# Mutating a minibinder against a Microbacterium DUF559 protein

The target, a DUF559 domain-containing protein from Microbacterium (possibly just one domain of it): MSLGDDPGASTCVDIVVALAHAVLCQNARAAVASIDSALNLGLITLDQIGSVFDLLPAKYRVLVPLIDGRAQAGSETIVRLMVRSLGHACELQVHFDGVGFVDMVVDGWLVIECDSKKFHSEWAQQMKDYRRDLALAKQGCVVLRLVAEDILYRPEDVLAALRGVLSRRRG

The starting design, a 75-residue minibinder: DDEVLVFRARLSKFDKKEVKKAVASLRGKGIGATLDDNGEVSVFVKKSSSEGKKGAVRFLVIQIIIRLEAASNRR

Backbone model:
Amino acid sequence: MSLGDDPGASTCVDIVVALAHAVLCQNARAAVASIDSALNLGLITLDQIGSVFDLLPAKYRVLVPLIDGRAQAGSETIVRLMVRSLGHACELQVHFDGVGFVDMVVDGWLVIECDSKKFHSEWAQQMKDYRRDLALAKQGCVVLRLVAEDILYRPEDVLAALRGVLSRRRG
Amino acid sequence: DDEVLVFRARLSKFDKKEVKKAVASLRGKGIGATLDDNGEVSVFVKKSSSEGKKGAVRFLVIQIIIRLEAASNRR
Repeated sequence: MSLGDDPGASTCVDIVVALAHAVLCQNARAAVASIDSALNLGLITLDQIGSVFDLLPAKYRVLVPLIDGRAQAGSETIVRLMVRSLGHACELQVHFDGVGFVDMVVDGWLVIECDSKKFHSEWAQQMKDYRRDLALAKQGCVVLRLVAEDILYRPEDVLAALRGVLSRRRG
Repeated sequence: DDEVLVFRARLSKFDKKEVKKAVASLRGKGIGATLDDNGEVSVFVKKSSSEGKKGAVRFLVIQIIIRLEAASNRR
């Protein structure tokens, strides 16, 4: 297995080697998201994270403290790291009575939902989302819905939205 | 517009049916993807694509591979 300059080098020999290659070919947020996904799915253990980074130049070790296997989707990790870069606290997979689980809560008030689709075509699902948002508002929470497409392809727009919402004081 | 390779990996250890579904999913999203006889998947974007889009596509493919690994390791 080569760790050379070829983009998209093979990742199929051993999961530890494959993840090391994934770190080399991605930016920091995407690299952490790939490792988070592997942890969440049980492909590696926390002990094996050290083995991954032992295969990499030492400068990559700054990523280790950012890893959190509770993220169920790579887009959740990316948003969490954006929130962290803005200096805000983030809790993942938070339960609210009468609502269920939300993807994350920032500073205890901002609920962020990372949806995989930009648009729901089913009216019943849209009504369920509206009712969830109302229930969260009754508990003092405001919802920001982000689609994976925006998170992946337009990350600066997502970051600007997060900065705008989080820079304002909650009344 | 010419295409540029953004990801290549030998996926022959995975169930061929699942690899074909993954390639089809990428193609359904407008992402150029091929599967050769040796089980090698190659993923392309337009040469004019931003570095950000190239990175996003690479990340998407890596996420798919991670899920294939997880499915193959179920017990």

The binder lays its second helix across a largely helical, hydrophobic site. Near one end of that helix, the binder's K53 and A56 meet the target's Y153. Further along, its F59 nestles among the target's A30, A33, G74, I78 and L152, and its Q63 hydrogen-bonds to the target's S37. The far end reaches the target's L41 and L43.

Every structure and outcome here is computed, with nothing measured in a lab. Mutations are always in the binder, and each mutant is built on and compared with the running best, initially the starting design.

## A56N + R67H

Both positions lie in the second helix. A56 rests against the target's L152 and Y153, while R67 only grazes its L41, Q72 and A73.

The mutant is predicted to bind much more weakly, and the model cannot place it reliably. Asparagine may be too large and polar for the space beside L152, though R67H could also contribute.

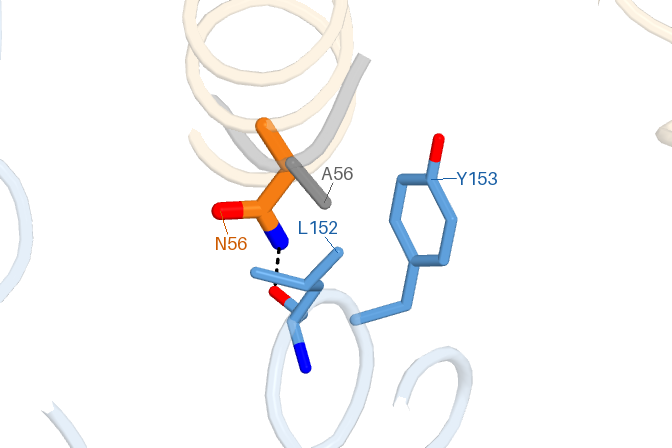
A56N beside the target's L152 and Y153, with the old side chain gray, the new one orange and target residues blue. Here and below, any dashes link polar atoms that lie close in one sampled model; the description keeps to bonds found in a majority of the models.

## F7V + K13A + R58K + R67V

The loop residue K13 touches the target's C12 and hydrogen-bonds to its backbone, and R58 leans on the target's C25. R67 is marginal, and F7, in the first strand, has no consistent partner.

The predicted effect is strongly negative, with no trustworthy pose. Alanine cannot make lysine's side-chain hydrogen bond, and valine suits helices poorly, but these four changes cannot be separated.

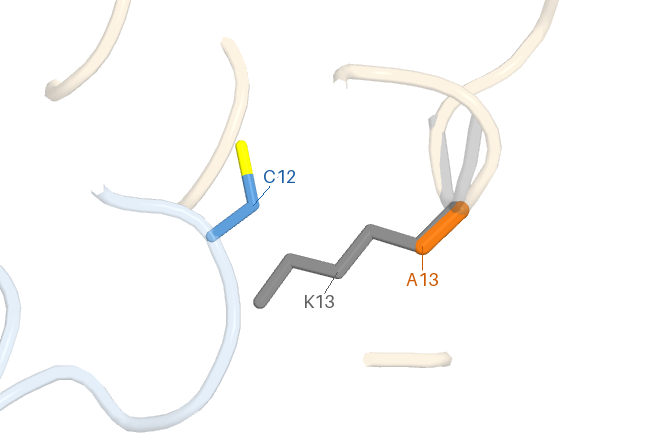
K13A near the target's C12, overlaid on the earlier pose.

## R8K + I66Q

R8, in the first strand, brushes the target's D6 and P7. I66, in the second helix, presses against its S34 and S37.

This pair is expected to hurt badly, and the binder's placement becomes uncertain. Since R8K is a conservative swap, I66Q is the likelier cause, putting a polar amide where a hydrocarbon was covered.

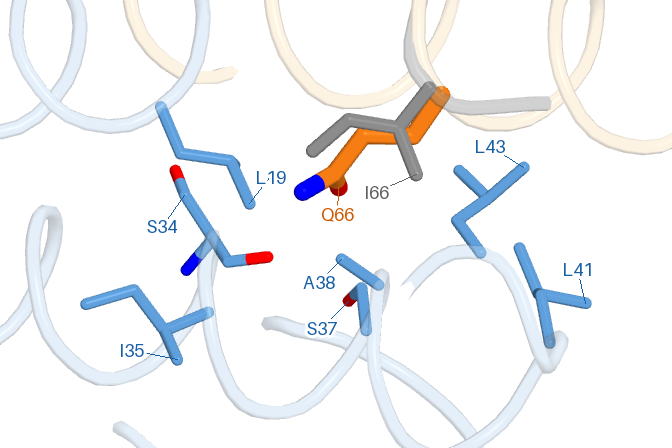
I66Q overlaid on the earlier pose, near the target's L19, S34, S37 and A38.

## L60W + A70L

Along the second helix, L60 contacts the target's L152, and A70 sits against its L41 and L43.

By the model, the mutant is far less likely to bind and has no dependable pose. Both replacements are hydrophobic but bigger, so either may prop the helix away from the target.

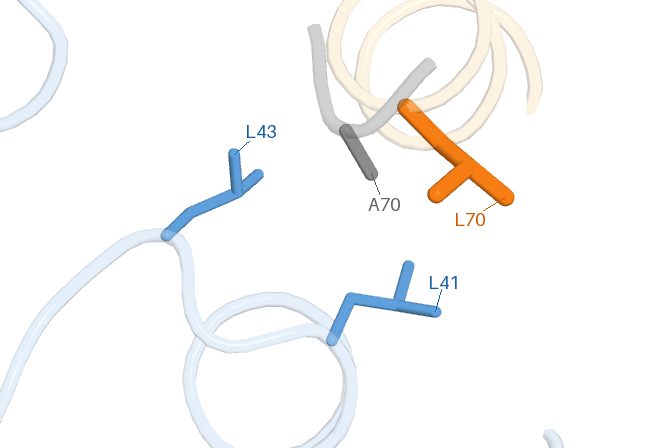
A70L overlaid on the earlier pose, beside the target's L41 and L43.

## F7Y + Q63E + N73R + R75Q

Q63 holds the hydrogen bond to the target's S37, and N73, late in the same helix, skims its L43. Neither F7 nor the terminal R75 keeps a contact.

The combination is predicted to bind more tightly and becomes the running best. E63 retains the S37 bond, while R73 lies against L43 and hydrogen-bonds to its backbone. Y7 just reaches the target's C25, and Q75 stays free. Arginine's reach may secure the helix end, and glutamate is a good acceptor for a serine hydroxyl, but no single mutation can claim the gain.

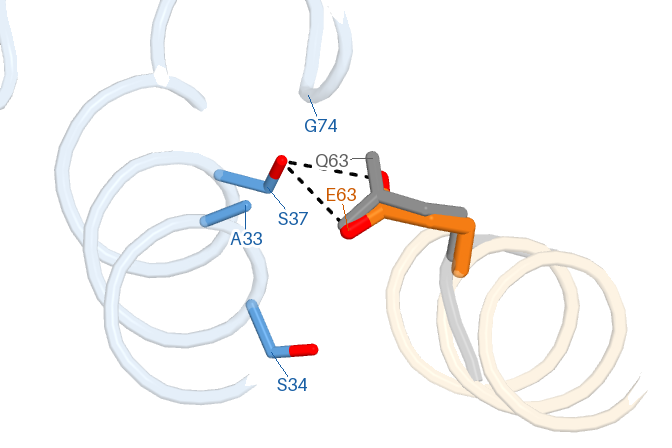
Q63E among the target's A33, S34, S37 and G74.

## R8Q + R10N

Both arginines belong to the first strand. R10 touches the target's G8 and T11, whereas R8 now has no regular partner.

The change is predicted to be about neutral, so the running best stands. Neither new residue holds on to the target, suggesting that R10's contacts add little.

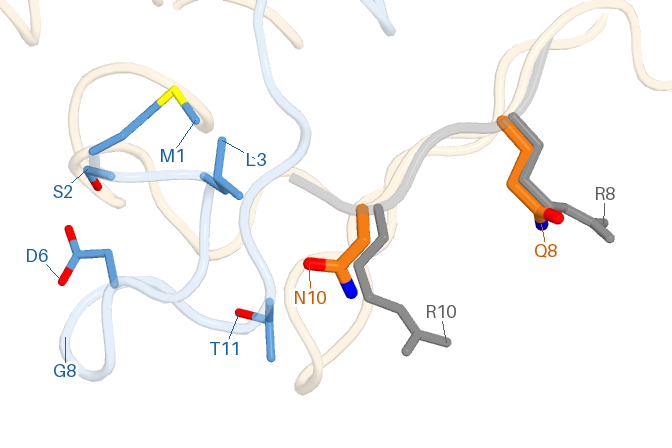
R8Q and R10N near the target's D6, G8 and T11.

## G52I + A56G

These positions are a turn apart, early in the second helix. G52 makes no lasting contact, and A56 rests on the target's L152 and Y153.

The predicted effect is positive, and both mutations join the running best. I52 settles against the target's Y153 and P155, while G56 only grazes L152 and Y153. The binder's V57 now reaches Y153 and its E63 gains a hydrogen bond to the target's G74 backbone, though its R10 leaves the target's T11.

Isoleucine plausibly covers an exposed hydrophobic patch while glycine lets the helix sit closer. Their separate contributions are unknown.

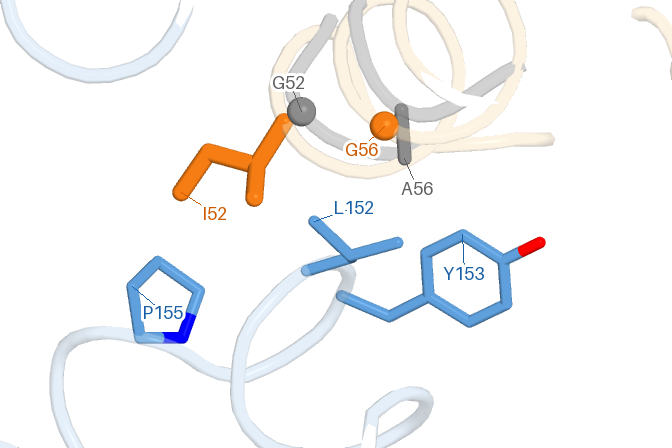
G52I and A56G beside the target's L152, Y153 and P155.

## N38H + I62Y

N38 lies in a loop with no stable target contact. I62, midway along the second helix, meets the target's A22 and Q26.

The mutant is predicted to bind far more weakly, and its pose moves. Y62 spreads across the target's H21, A22, C25 and Q26, and the binder's K13 gains a hydrogen bond to the target's V13 backbone. H38 remains unengaged. The added contacts do not explain the loss, but the ring may push the helix out of a better fit.

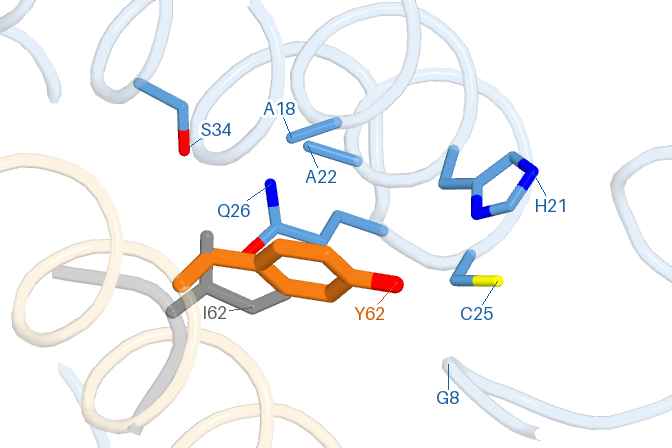
I62Y near the target's H21, A22, C25 and Q26.

## G56I + I66F

G56 lightly touches the target's L152 and Y153, and I66 lies against its S34 and S37.

These mutations are predicted to be highly deleterious, leaving no reliable pose. Both add bulk to the binding face, so crowding at either position is a reasonable guess.

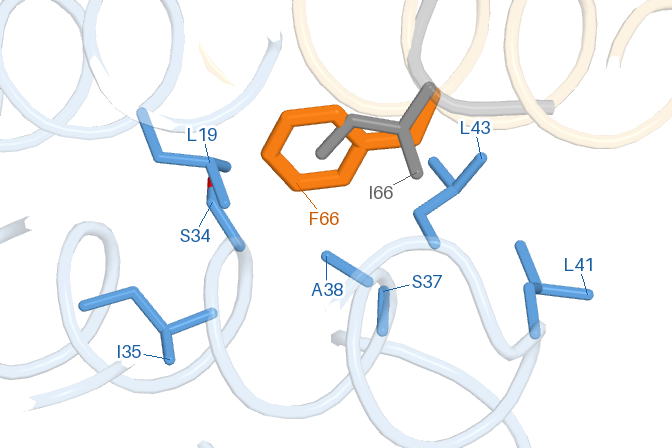
I66F overlaid on the earlier pose, near the target's L19, S34, S37 and A38.

## R58P + E63R

R58 leans on the target's C25. E63 hydrogen-bonds to the target's S37 and G74 backbone.

Binding is predicted to weaken sharply, and the model settles on no clear arrangement. Proline tends to break a helix, and arginine cannot replace glutamate as a hydrogen-bond acceptor. Either might suffice.

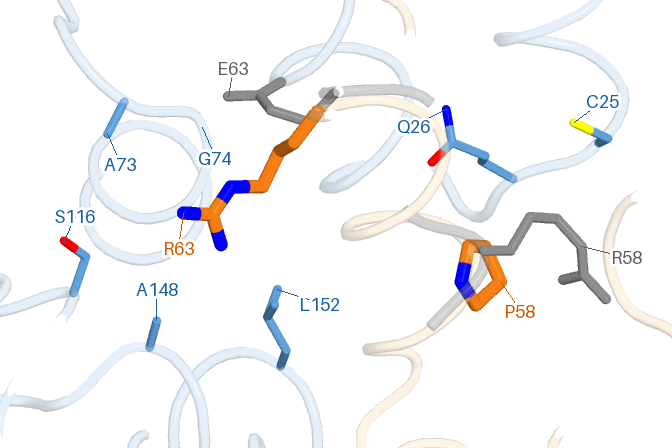
R58P and E63R overlaid on the earlier pose, near the target's C25, Q26 and G74.

## S12N + V57W

S12 is a loop residue without a steady partner, while V57, in the second helix, touches the target's Y153.

The model makes this mutant much less likely to bind and cannot position it with confidence. Tryptophan may not fit in valine's space, although an effect of S12N on the loop remains possible.

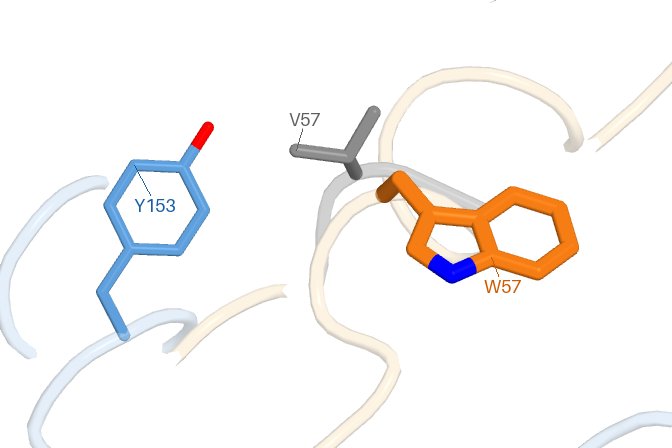
V57W overlaid on the earlier pose, next to the target's Y153.

## R10F + R73N

R10 no longer keeps a target contact. R73 lies on the target's L43 and hydrogen-bonds to its backbone.

The pair is expected to hurt considerably, and no convincing pose emerges. Returning to the shorter asparagine probably gives up the grip on L43. Still, the starting design held a pose with N73, so the new phenylalanine on the strand may matter too.

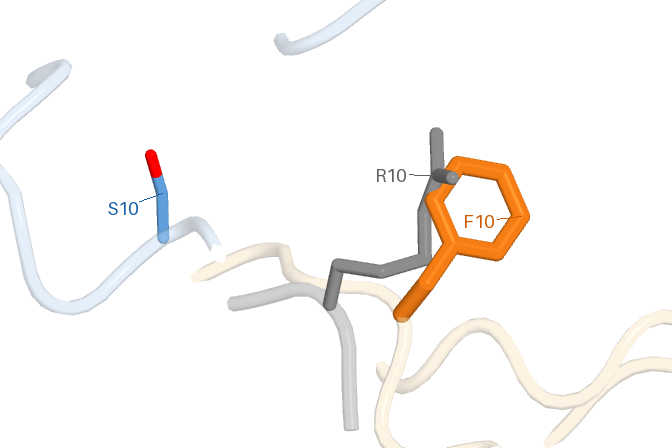
R10F near the target's S10.

## N38Y + F59Y + I62S + E63T

Apart from N38 in its loop, these are central contacts. F59 sits among the target's A30, A33, G74, I78 and L152, I62 meets its A22 and Q26, and E63 bonds to its S37 and G74.

The predicted effect is heavily negative, with the pose unresolved. Tyrosine would bring a hydroxyl into a nonpolar pocket, serine offers little packing surface, and threonine may fall short of S37. The blame cannot be divided.

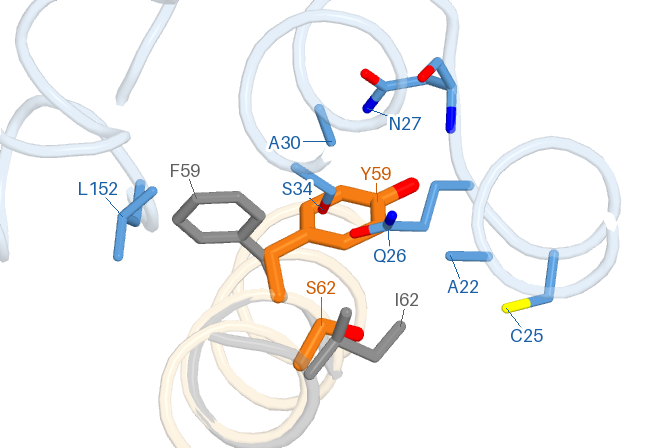
F59Y and I62S overlaid on the earlier pose, near the target's A22, Q26, A30 and L152.

## I64K + E69Y

Both are in the second helix, where I64 has no persistent target contact and E69 touches the target's L43.

This mutant is predicted to bind more tightly and takes over as the running best. The pose adjusts, with Y69 lying across the target's I15, A18 and L43 and the binder's R73 hydrogen-bonding to the target's G42 backbone. K64 makes no steady contact.

An aromatic ring probably suits this hydrophobic patch better than a carboxylate does, though lysine could also help indirectly.

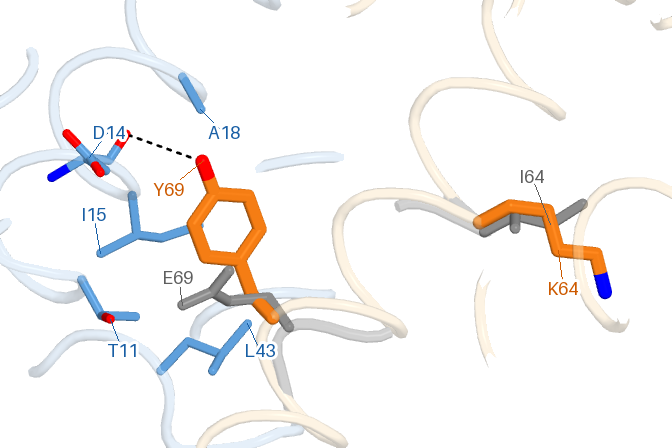
E69Y and I64K, with the target's I15, A18 and L43.

## I31H + R58N + E63D + Y69E

The loop residue I31 grazes the target's Y153. R58 meets the target's C25, E63 bonds to its S37, and Y69 covers its I15, A18 and L43.

The set is predicted to be very deleterious, and the pose becomes unreliable. Glutamate at 69 returns a charge to the hydrophobic patch, but earlier designs kept a pose with it. The shortened side chains at 58 and 63, or I31H, may therefore share responsibility.

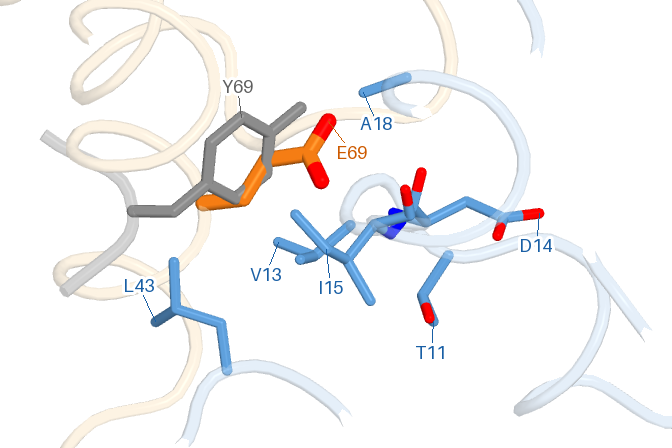
Y69E near the target's I15, A18 and L43.

## K20E + G56N

K20, in the first helix, does not engage the target. G56 skims the target's L152 and Y153.

By the model, binding becomes far less likely. The binder shifts, and neither new residue keeps a contact. Its I52 loses the target's P155, its V57 loses Y153, and its L60 loses L152.

These losses surround position 56, suggesting that asparagine wedges this end of the helix away. That fits the earlier mutants carrying N56 or I56, although none changed this position alone.

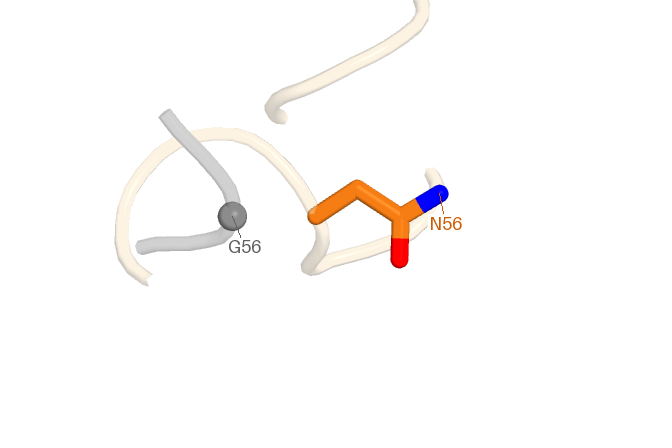
G56N, with the old binder overlaid on the new pose and no target residue close enough to draw.

## F59L + E63K

F59 occupies the pocket formed by the target's A30, A33, G74 and L152, and E63 bonds to its S37.

The mutant is predicted to bind much more weakly, with no credible pose. Leucine may underfill the pocket, while lysine reverses the charge at 63 and cannot accept a hydrogen bond.

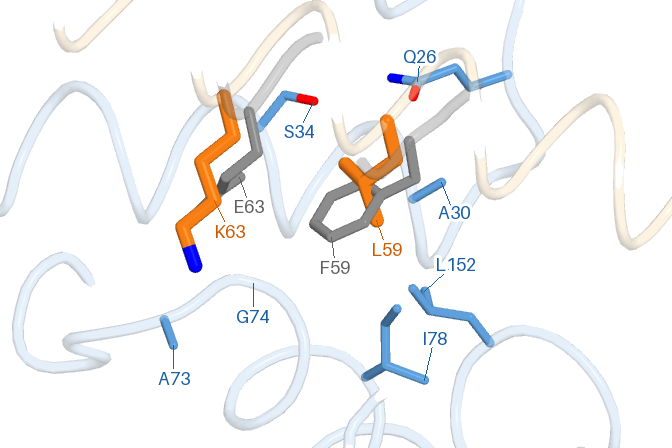
F59L and E63K overlaid on the earlier pose, near the target's A30, S34, G74 and L152.

## The resulting design

The overall best carries F7Y + G52I + A56G + Q63E + I64K + E69Y + N73R + R75Q. It has a confidently modelled interface and is predicted to bind far more tightly than the starting design.

Its sequence: DDEVLVYRARLSKFDKKEVKKAVASLRGKGIGATLDDNGEVSVFVKKSSSEIKKGGVRFLVIEKIIRLYAASRRQ

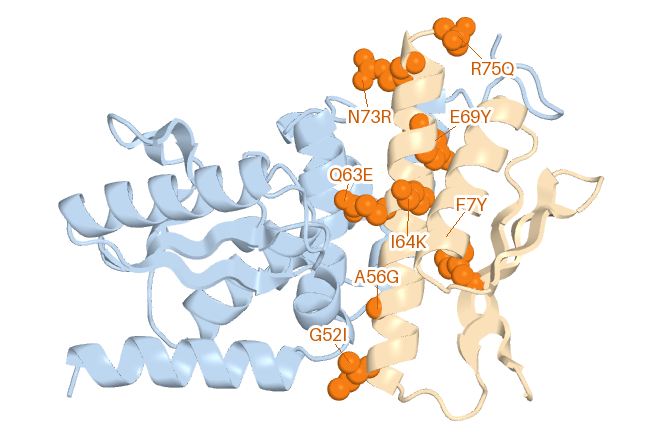
The final complex, with the target pale blue, the binder pale orange and side chains that differ from the start as orange spheres.

## What this target wants

The predictions favor one closely fitted helix with a mostly hydrophobic face. In its middle, they favor F59 in the pocket by the target's A30, A33, G74 and L152, and an acceptor with glutamate's reach at 63 for the target's S37. Medium-sized aliphatic residues fit alongside: the binder's I62 on the target's A22 and Q26, and its I66 on the target's L19, S34 and A38. The binder's R58 supplies a long side chain against the target's C25.

Near the start of the helix, the model prefers I52 with a tiny residue at 56, letting the binder's I52, K53, V57 and L60 gather around the target's L152, Y153 and P155. At the other end it prefers an aromatic at 69 over the target's I15, A18 and L43, a small A70 against its L41 and L43, and R73 reaching its G42 backbone.

The predictions disfavor extra bulk at 56, 57, 60, 62, 66 and 70, polar replacements at 59, 62 and 66, short or positive side chains at 63, and proline within the helix. Because every mutant combined several mutations, these preferences are inferences from the overall pattern.